Q: The target is the probable cyclase otaY from Aspergillus carbonarius: MTTPTPTTLKHHATTILTTLVNDRQTAAIEHLLHPTITLKHNDLPAMSKSELIAFWPEVLAQSPHFRVQIRDVIAEGNKVWVYSRVEGRLGEGVMDDFHMMVFDEEGLVVRSTGVQRVVEGEM

The starting antibody Fv, numbered sequentially along each chain, is: VH: EVQLVQSGAEVKKPGESLKISCKGSGYTDDFKFVGWVRQMPGKGLEWMGIIFPDDSTTRYSPSFQGQVTISADKSITTAYLQWSSLKASDTAMYYCARILGAVNPDSHYWGQGTLVTVSS VL: DIVMTQTPLSSPVTLGQPASISCRSSQSYSDFLSVISLSWLQQRPGQPPRLLIYKISDRASGVPDRFSGSGAGTDFTLKISRVEAEDVGVYYCMQRYNTPVTFGGGTKVEIK

Predicted complex (target, then binder):
Amino acid sequence: MTTPTPTTLKHHATTILTTLVNDRQTAAIEHLLHPTITLKHNDLPAMSKSELIAFWPEVLAQSPHFRVQIRDVIAEGNKVWVYSRVEGRLGEGVMDDFHMMVFDEEGLVVRSTGVQRVVEGEM
Amino acid sequence: EVQLVQSGAEVKKPGESLKISCKGSGYTDDFKFVGWVRQMPGKGLEWMGIIFPDDSTTRYSPSFQGQVTISADKSITTAYLQWSSLKASDTAMYYCARILGAVNPDSHYWGQGTLVTVSS
Amino acid sequence: DIVMTQTPLSSPVTLGQPASISCRSSQSYSDFLSVISLSWLQQRPGQPPRLLIYKISDRASGVPDRFSGSGAGTDFTLKISRVEAEDVGVYYCMQRYNTPVTFGGGTKVEIK
Repeated sequence: MTTPTPTTLKHHATTILTTLVNDRQTAAIEHLLHPTITLKHNDLPAMSKSELIAFWPEVLAQSPHFRVQIRDVIAEGNKVWVYSRVEGRLGEGVMDDFHMMVFDEEGLVVRSTGVQRVVEGEM
Repeated sequence: EVQLVQSGAEVKKPGESLKISCKGSGYTDDFKFVGWVRQMPGKGLEWMGIIFPDDSTTRYSPSFQGQVTISADKSITTAYLQWSSLKASDTAMYYCARILGAVNPDSHYWGQGTLVTVSS
Repeated sequence: DIVMTQTPLSSPVTLGQPASISCRSSQSYSDFLSVISLSWLQQRPGQPPRLLIYKISDRASGVPDRFSGSGAGTDFTLKISRVEAEDVGVYYCMQRYNTPVTFGGGTKVEIK
């Protein structure tokens, strides 16, 4: 049984974010998401895979200029932390965004937890 | 054209079970989700919960968690709202709805409503 | 929990005169994953609700331009510039964070 390398897991994590935001789709990364994934961000209730896929078109419609720039990525074991700069999310300026993703032994995300901070005047 | 057609009015006694239905037709994106809304006589709208039939993910409003069961049958594009033991306070109009239209109006539809009357 | 506070509860209006309905949310902010939206619904007597305004100010298809929505942050307003007989009914604001939906208490618009 071969566990994915830290480099592979970092690639999966950043690809998920850039595909969702910059490429504005879910299709190309759905296979990287475990069917039982939980996606939590800030203090809001966790989302399922089905909820993400159903609502992502609405997020994109709200935010036609939504962009993410990966700033740094660190992996330890089966966990990856992604620091990104986010812009164009509705009603917000530039944001610092952090996602921690937990992967299973096959390299699928089983849990994603994130937080954001609005960065007024930067950028 | 998308339509949500609900089952007919019900007159029941306290303690009886009930399952009402909401059948969708005309979907271009297939039966992705259905929500339920209660309106008590003379009162406002109350969110009950939602189901995503593809994986049966169900989310309930806290006031309704454990009080009702929301389910679906994808093969006939139908969602259900079910009580195991009705109370007189369940007397209300019940709507099914697709609410993505809050951001995208082309996805916002309501059923015609099902009146449930619970009396001894 | 988001609470939507809607005023007034009743708005009796002379035909052709304006009406204004206010809605205040207990909370509103953007999130990376969440859909956040403010809408207005109209419920005519004996009918299911229908969408009037979405995204704070955009009219749904078939909604006359006498209806307008405005607001930002937590404070939102629905205006009817000239009330007509067909506008009688109850109006609800609605806010959604993905699956949780919260309705205002409703405002009954009626002709006096």

A: All structures and binding effects discussed here are computed predictions, not measurements.

Q: Where does light-chain S34->N + T99->S belong: stronger binder, weaker binder, or no change?

A: Stronger binder, by prediction. Light-chain N34 keeps serine's backbone hydrogen bond to target R89, while light-chain position 99 gives up a faint touch on target E51 and F55. Neither explains the gain, though new contacts elsewhere may contribute: heavy-chain T57 meets target E51, and light-chain S37 hydrogen-bonds to target Q62. This mutant becomes the reference.

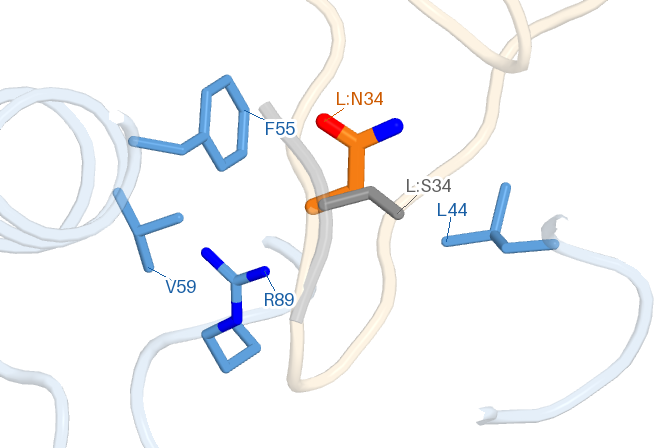
Light-chain S34->N near target L44, F55, V59 and R89, with the old side chain gray, the new one orange and target residues blue. Throughout, dashed lines are the polar contacts of just the one model drawn; the discussion ignores those that don't recur across predictions.

Q: Would light-chain L33->F + V35->I + Y97->L be a step backward?

A: No, the prediction is more like standing still, so the reference stays. Light-chain F33 trades target L39 for L52 and W56, I35 trades target Q62 for F55, and L97 rests on target L44 as tyrosine does. These largely hydrophobic exchanges may simply balance.

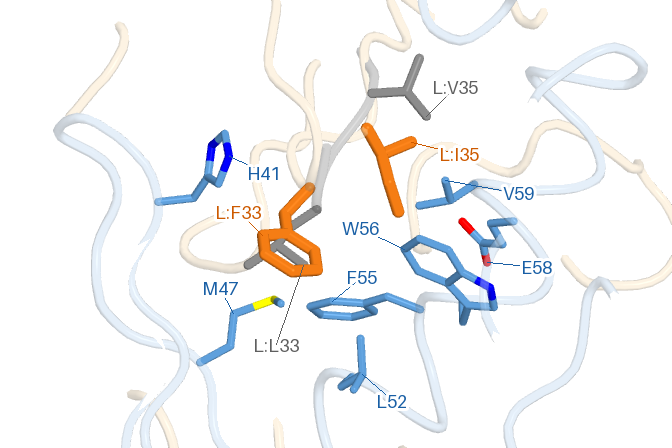
Light-chain L33->F + V35->I among target H41, M47, L52, F55, W56 and V59.

Q: Should heavy-chain V103->A + light-chain D31->N be considered a gain-of-binding mutant?

A: No, it is predicted to lose binding. Light-chain D31 hydrogen-bonds to target H41 and N42 and lies against L44, whereas neutral asparagine retains only the backbone bond to target R89. Heavy-chain A103 keeps valine's neighbors and adds a backbone bond to target E58. That casts suspicion on the asparagine, though the pair cannot be separated here.

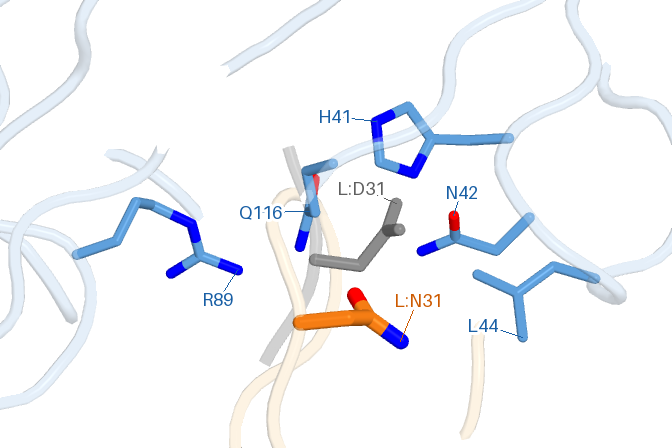
Light-chain D31->N beside target H41, N42, L44 and R89.

Q: Is heavy-chain L100->K + light-chain Y29->N tolerated without loss of affinity?

A: Yes, with predicted affinity about unchanged, and the reference stays. Heavy-chain position 100 leaves target A54 and F55 for E58, where lysine's positive charge may make up for lost hydrophobic contact. Light-chain Y29 only grazes the target's N42 to L44 loop, so asparagine forfeits little by letting go.

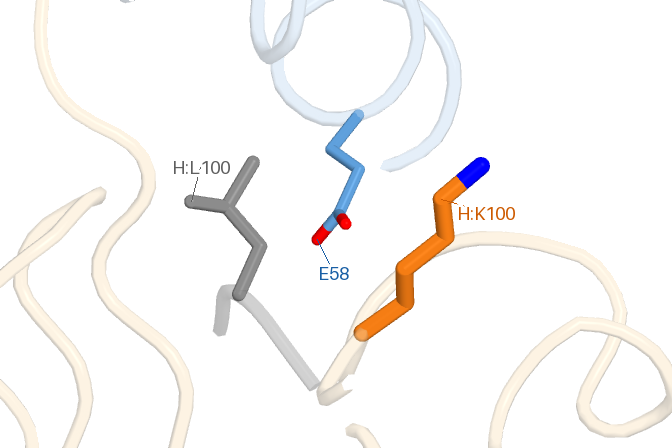
Heavy-chain L100->K near target E58, with the old binder laid onto the new pose.

Q: Which direction does affinity move with heavy-chain S107->G + light-chain L33->F?

A: Downward, in the model. Light-chain F33 keeps target L39, H41 and M47 and adds L52 and H99, while heavy-chain position 107 has no lasting contact either way. Elsewhere, heavy-chain T57 leaves target S48 and E51. Glycine might loosen the heavy-chain CDR3 loop, but the contacts do not settle the cause.

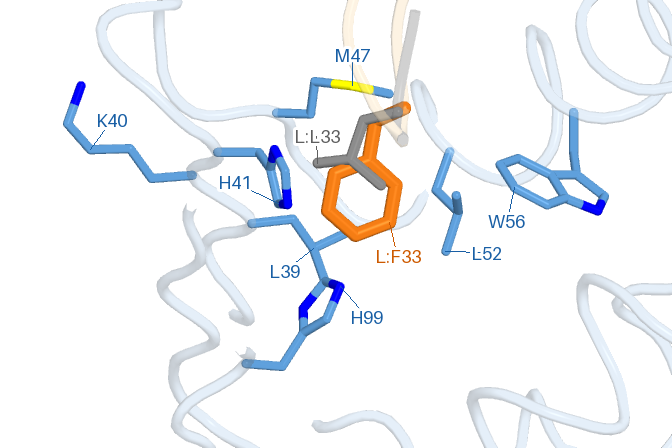
Light-chain L33->F among target L39, H41, M47, L52 and H99.

Q: How would you sort light-chain S30->N + L33->F: stronger, weaker, or no change?

A: Weaker, as computed. Light-chain N30 keeps the backbone bond to target Q116 and adds a hydrogen bond to E92, and the phenylalanine again reaches target L52 and H99. Meanwhile, heavy-chain F52 loses target S50, and heavy-chain T57 loses target S48 and E51. Extra local contacts need not improve the whole interface.

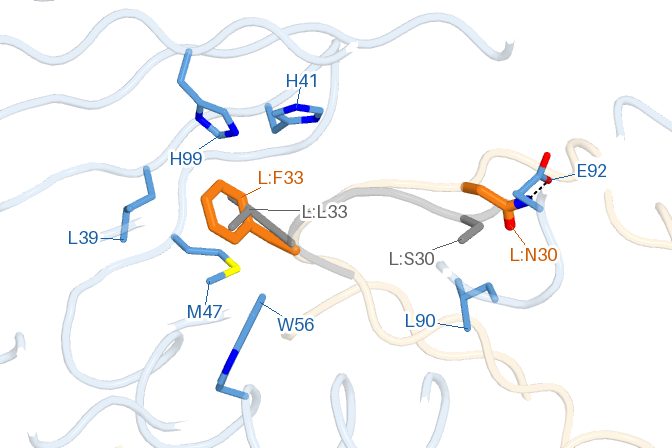
Light-chain S30->N + L33->F with target L39, H41, M47, E92 and H99.

Q: Would heavy-chain R59->N + L100->K set this binder back?

A: Yes, predicted binding worsens sharply, and the mutant cannot be placed reliably on the target. In the reference, heavy-chain R59 forms a salt bridge with target E51, and heavy-chain L100 covers target A54 and F55. Short, neutral asparagine cannot make that bridge. Since the lysine is tolerated in an earlier pairing, the missing arginine is the likelier cause, though the two may compound.

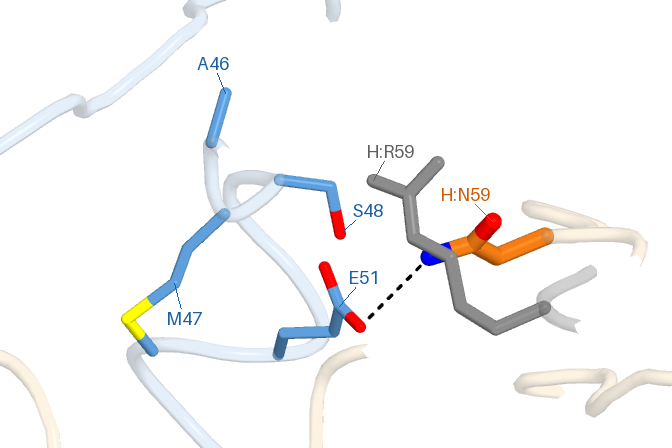
Heavy-chain R59->N near target A46, M47, S48 and E51.

Q: Does heavy-chain V103->S + light-chain F32->Y count as a gain of binding?

A: No, the predicted effect is neutral, and the reference stays. Heavy-chain S103 hydrogen-bonds to target E58 and Q62, which valine simply leans on. Light-chain Y32 gains hydrogen bonds to target D97 and H99 but loses the hydrophobic target residues L17, V21 and V86. Burying a hydroxyl costs its bonds to water, which may cancel the benefit.

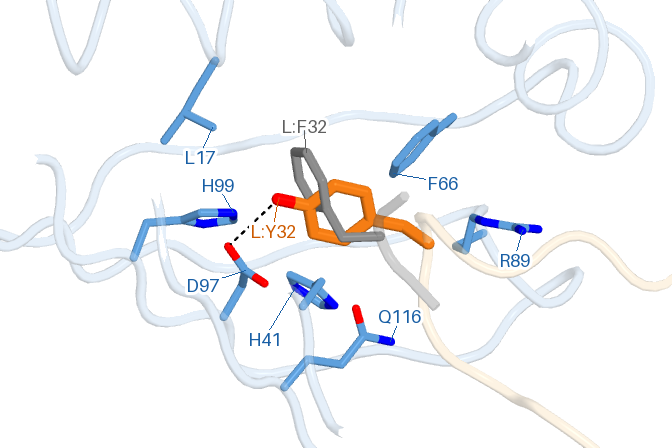
Light-chain F32->Y among target L17, H41, F66, D97 and H99.

Q: Can the binder take light-chain D31->E + L33->G without losing affinity?

A: Yes, computed affinity holds about level, although the pose shifts. Light-chain E31 loses aspartate's hydrogen bonds and lies against target L44 and M47. Glycine gives up leucine's hold on target L39, H41 and M47. New heavy-chain contacts with target S50 and E58 may compensate. The reference is unchanged.

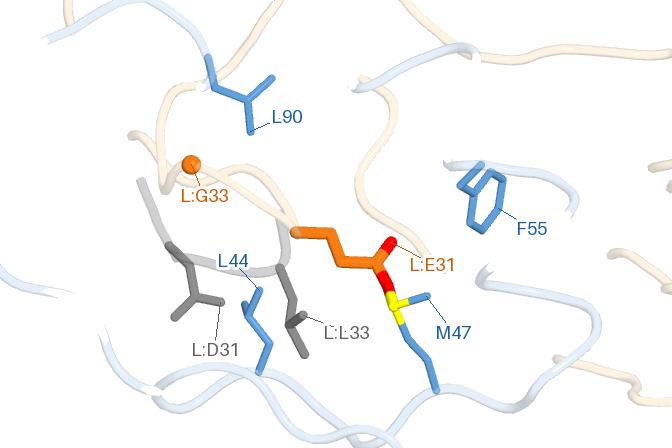
Light-chain D31->E + L33->G near target L44, M47, F55 and L90, with the old binder laid onto the new pose.

Q: Which way does affinity go with heavy-chain I99->L + heavy-chain H108->S + light-chain D31->E?

A: Downward, by prediction. Neither heavy-chain position holds the target before or after. The pose shifts again, and light-chain E31 loses aspartate's bonds to target H41, N42 and R89, now only brushing V118. The longer side chain finds no substitute footing this time, which may matter, but indirect heavy-chain effects remain possible.

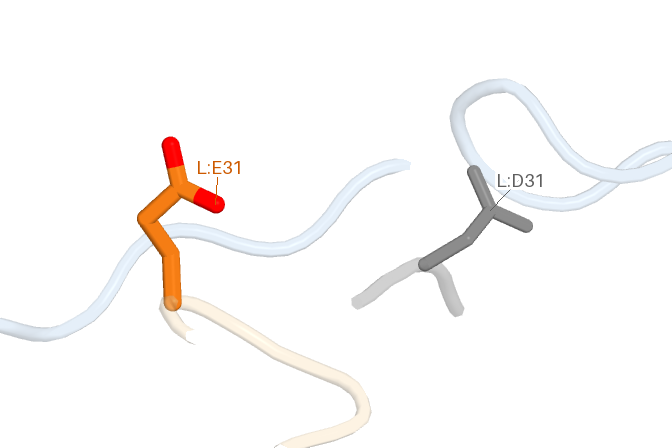
Light-chain D31->E, with the old binder laid onto the new pose and no target residue close enough to draw.

Q: Which bin fits light-chain F32->S + N34->M: stronger, weaker, or no change?

A: No change is predicted, so the reference stays. Serine abandons the ring's pocket, which includes target L17, V21, W56 and F66, and hydrogen-bonds to target Q116 and R89. Methionine keeps the backbone bond to target R89 and adds contact with L44. The contacts do not fully explain why losing so much packing costs so little.

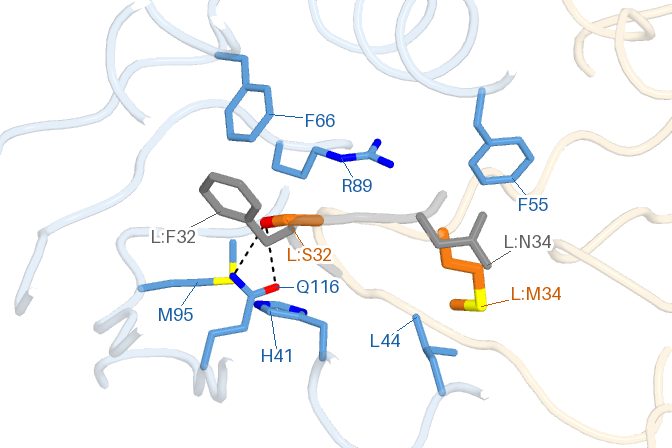
Light-chain F32->S + N34->M with target H41, L44, F66, R89 and Q116.

Q: Would heavy-chain R59->H + light-chain I36->W be a step backward?

A: Yes, modelled binding worsens. Histidine still touches target E51, but offers a hydrogen bond in place of the salt bridge. Light-chain position 36 goes from skimming target Q62 to a backbone bond with it, without steady packing for the large ring. A mostly uncharged histidine plausibly suits the glutamate less well, though tryptophan may share the blame.

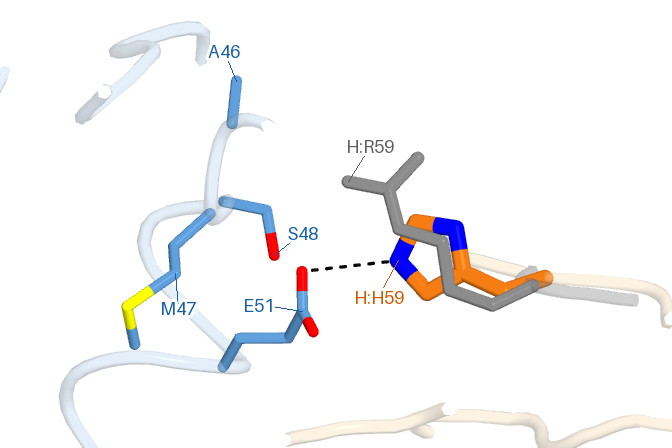
Heavy-chain R59->H near target A46, M47, S48 and E51.

Q: Should heavy-chain T57->V + G101->L + H108->S be considered a gain-of-binding mutant?

A: Yes, it gains slightly in predicted binding and becomes the reference. On the heavy chain, V57 stays against target S48 without threonine's hydrogen bond, L101 only grazes target E58 as glycine does, and position 108 remains out of contact. The benefit may be indirect: heavy-chain A102 and V103 settle against target E58 and P57, respectively, and light-chain S37 bonds to target E58. No single replacement can take the credit.

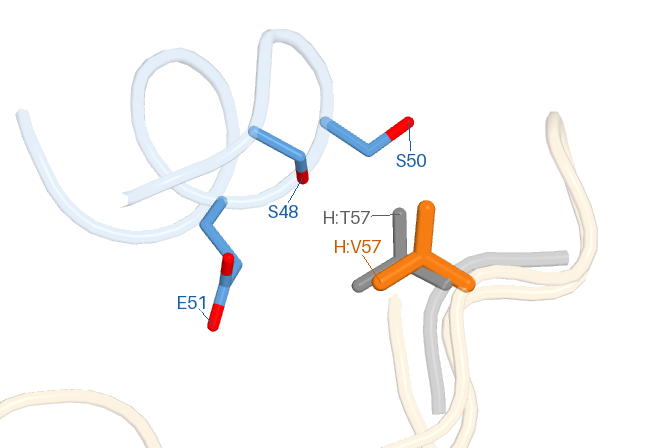
Heavy-chain T57->V beside target S48, S50 and E51.

Q: Is heavy-chain V103->A + light-chain L33->F tolerated without loss of affinity?

A: Yes, and predicted affinity even improves slightly, so both are carried forward. Heavy-chain A103 keeps target P57 and E58, and both it and its neighbor A102 gain backbone bonds to that glutamate, perhaps because a smaller side chain lets the loop approach. Light-chain F33 adds target L52 and H99 to leucine's contacts. Both replacements also occur in mutants that fare worse, so their value appears to depend on context.

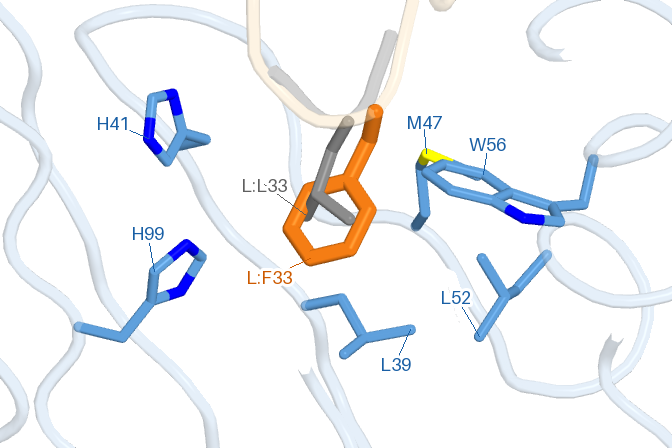
Light-chain L33->F among target L39, H41, M47, L52, W56 and H99.

Q: Which design is best overall?

A: The one carrying heavy-chain T57->V + G101->L + V103->A + H108->S and light-chain L33->F + S34->N + T99->S. It is predicted to bind far better than the start, with moderate confidence in its interface.

Its sequence is: VH: EVQLVQSGAEVKKPGESLKISCKGSGYTDDFKFVGWVRQMPGKGLEWMGIIFPDDSVTRYSPSFQGQVTISADKSITTAYLQWSSLKASDTAMYYCARILLAANPDSSYWGQGTLVTVSS VL: DIVMTQTPLSSPVTLGQPASISCRSSQSYSDFFNVISLSWLQQRPGQPPRLLIYKISDRASGVPDRFSGSGAGTDFTLKISRVEAEDVGVYYCMQRYNSPVTFGGGTKVEIK

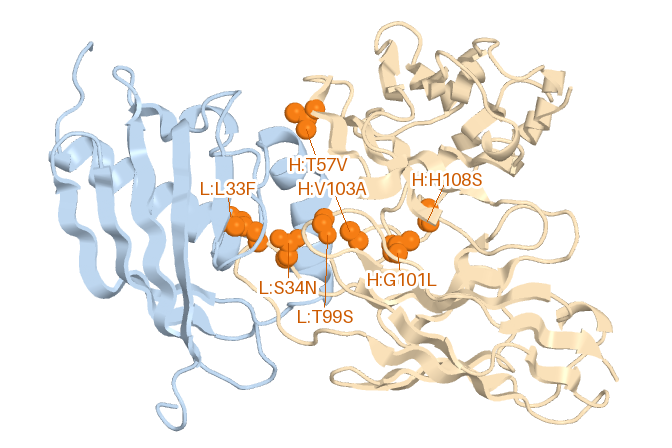
The whole final complex, with the target pale blue, the binder pale orange and side chains that differ from the start as orange spheres.

Q: What does this target want from a binder?

A: On the heavy chain, the predictions favor a long, positive R59 opposite target E51. Aromatic heavy-chain F33 and F52 cover target A54 and F55, and heavy-chain D55 bonds to target S50, though no mutant probes those three. Heavy-chain residues 101 to 103 offer their backbone to target E58, with a small alanine fitting at 103.

On the light chain, they favor aspartate at 31 beside target H41 and L44, with backbone bonds from that loop to target R89 and Q116. Light-chain F32 and F33 fill the largely hydrophobic pocket, although small residues at either position are tolerated in particular pairings.

The predictions argue against removing the charge of heavy-chain R59, and suggest caution over replacing light-chain D31 or putting glycine at heavy-chain 107. Because every mutant combines replacements, each of these preferences is an inference.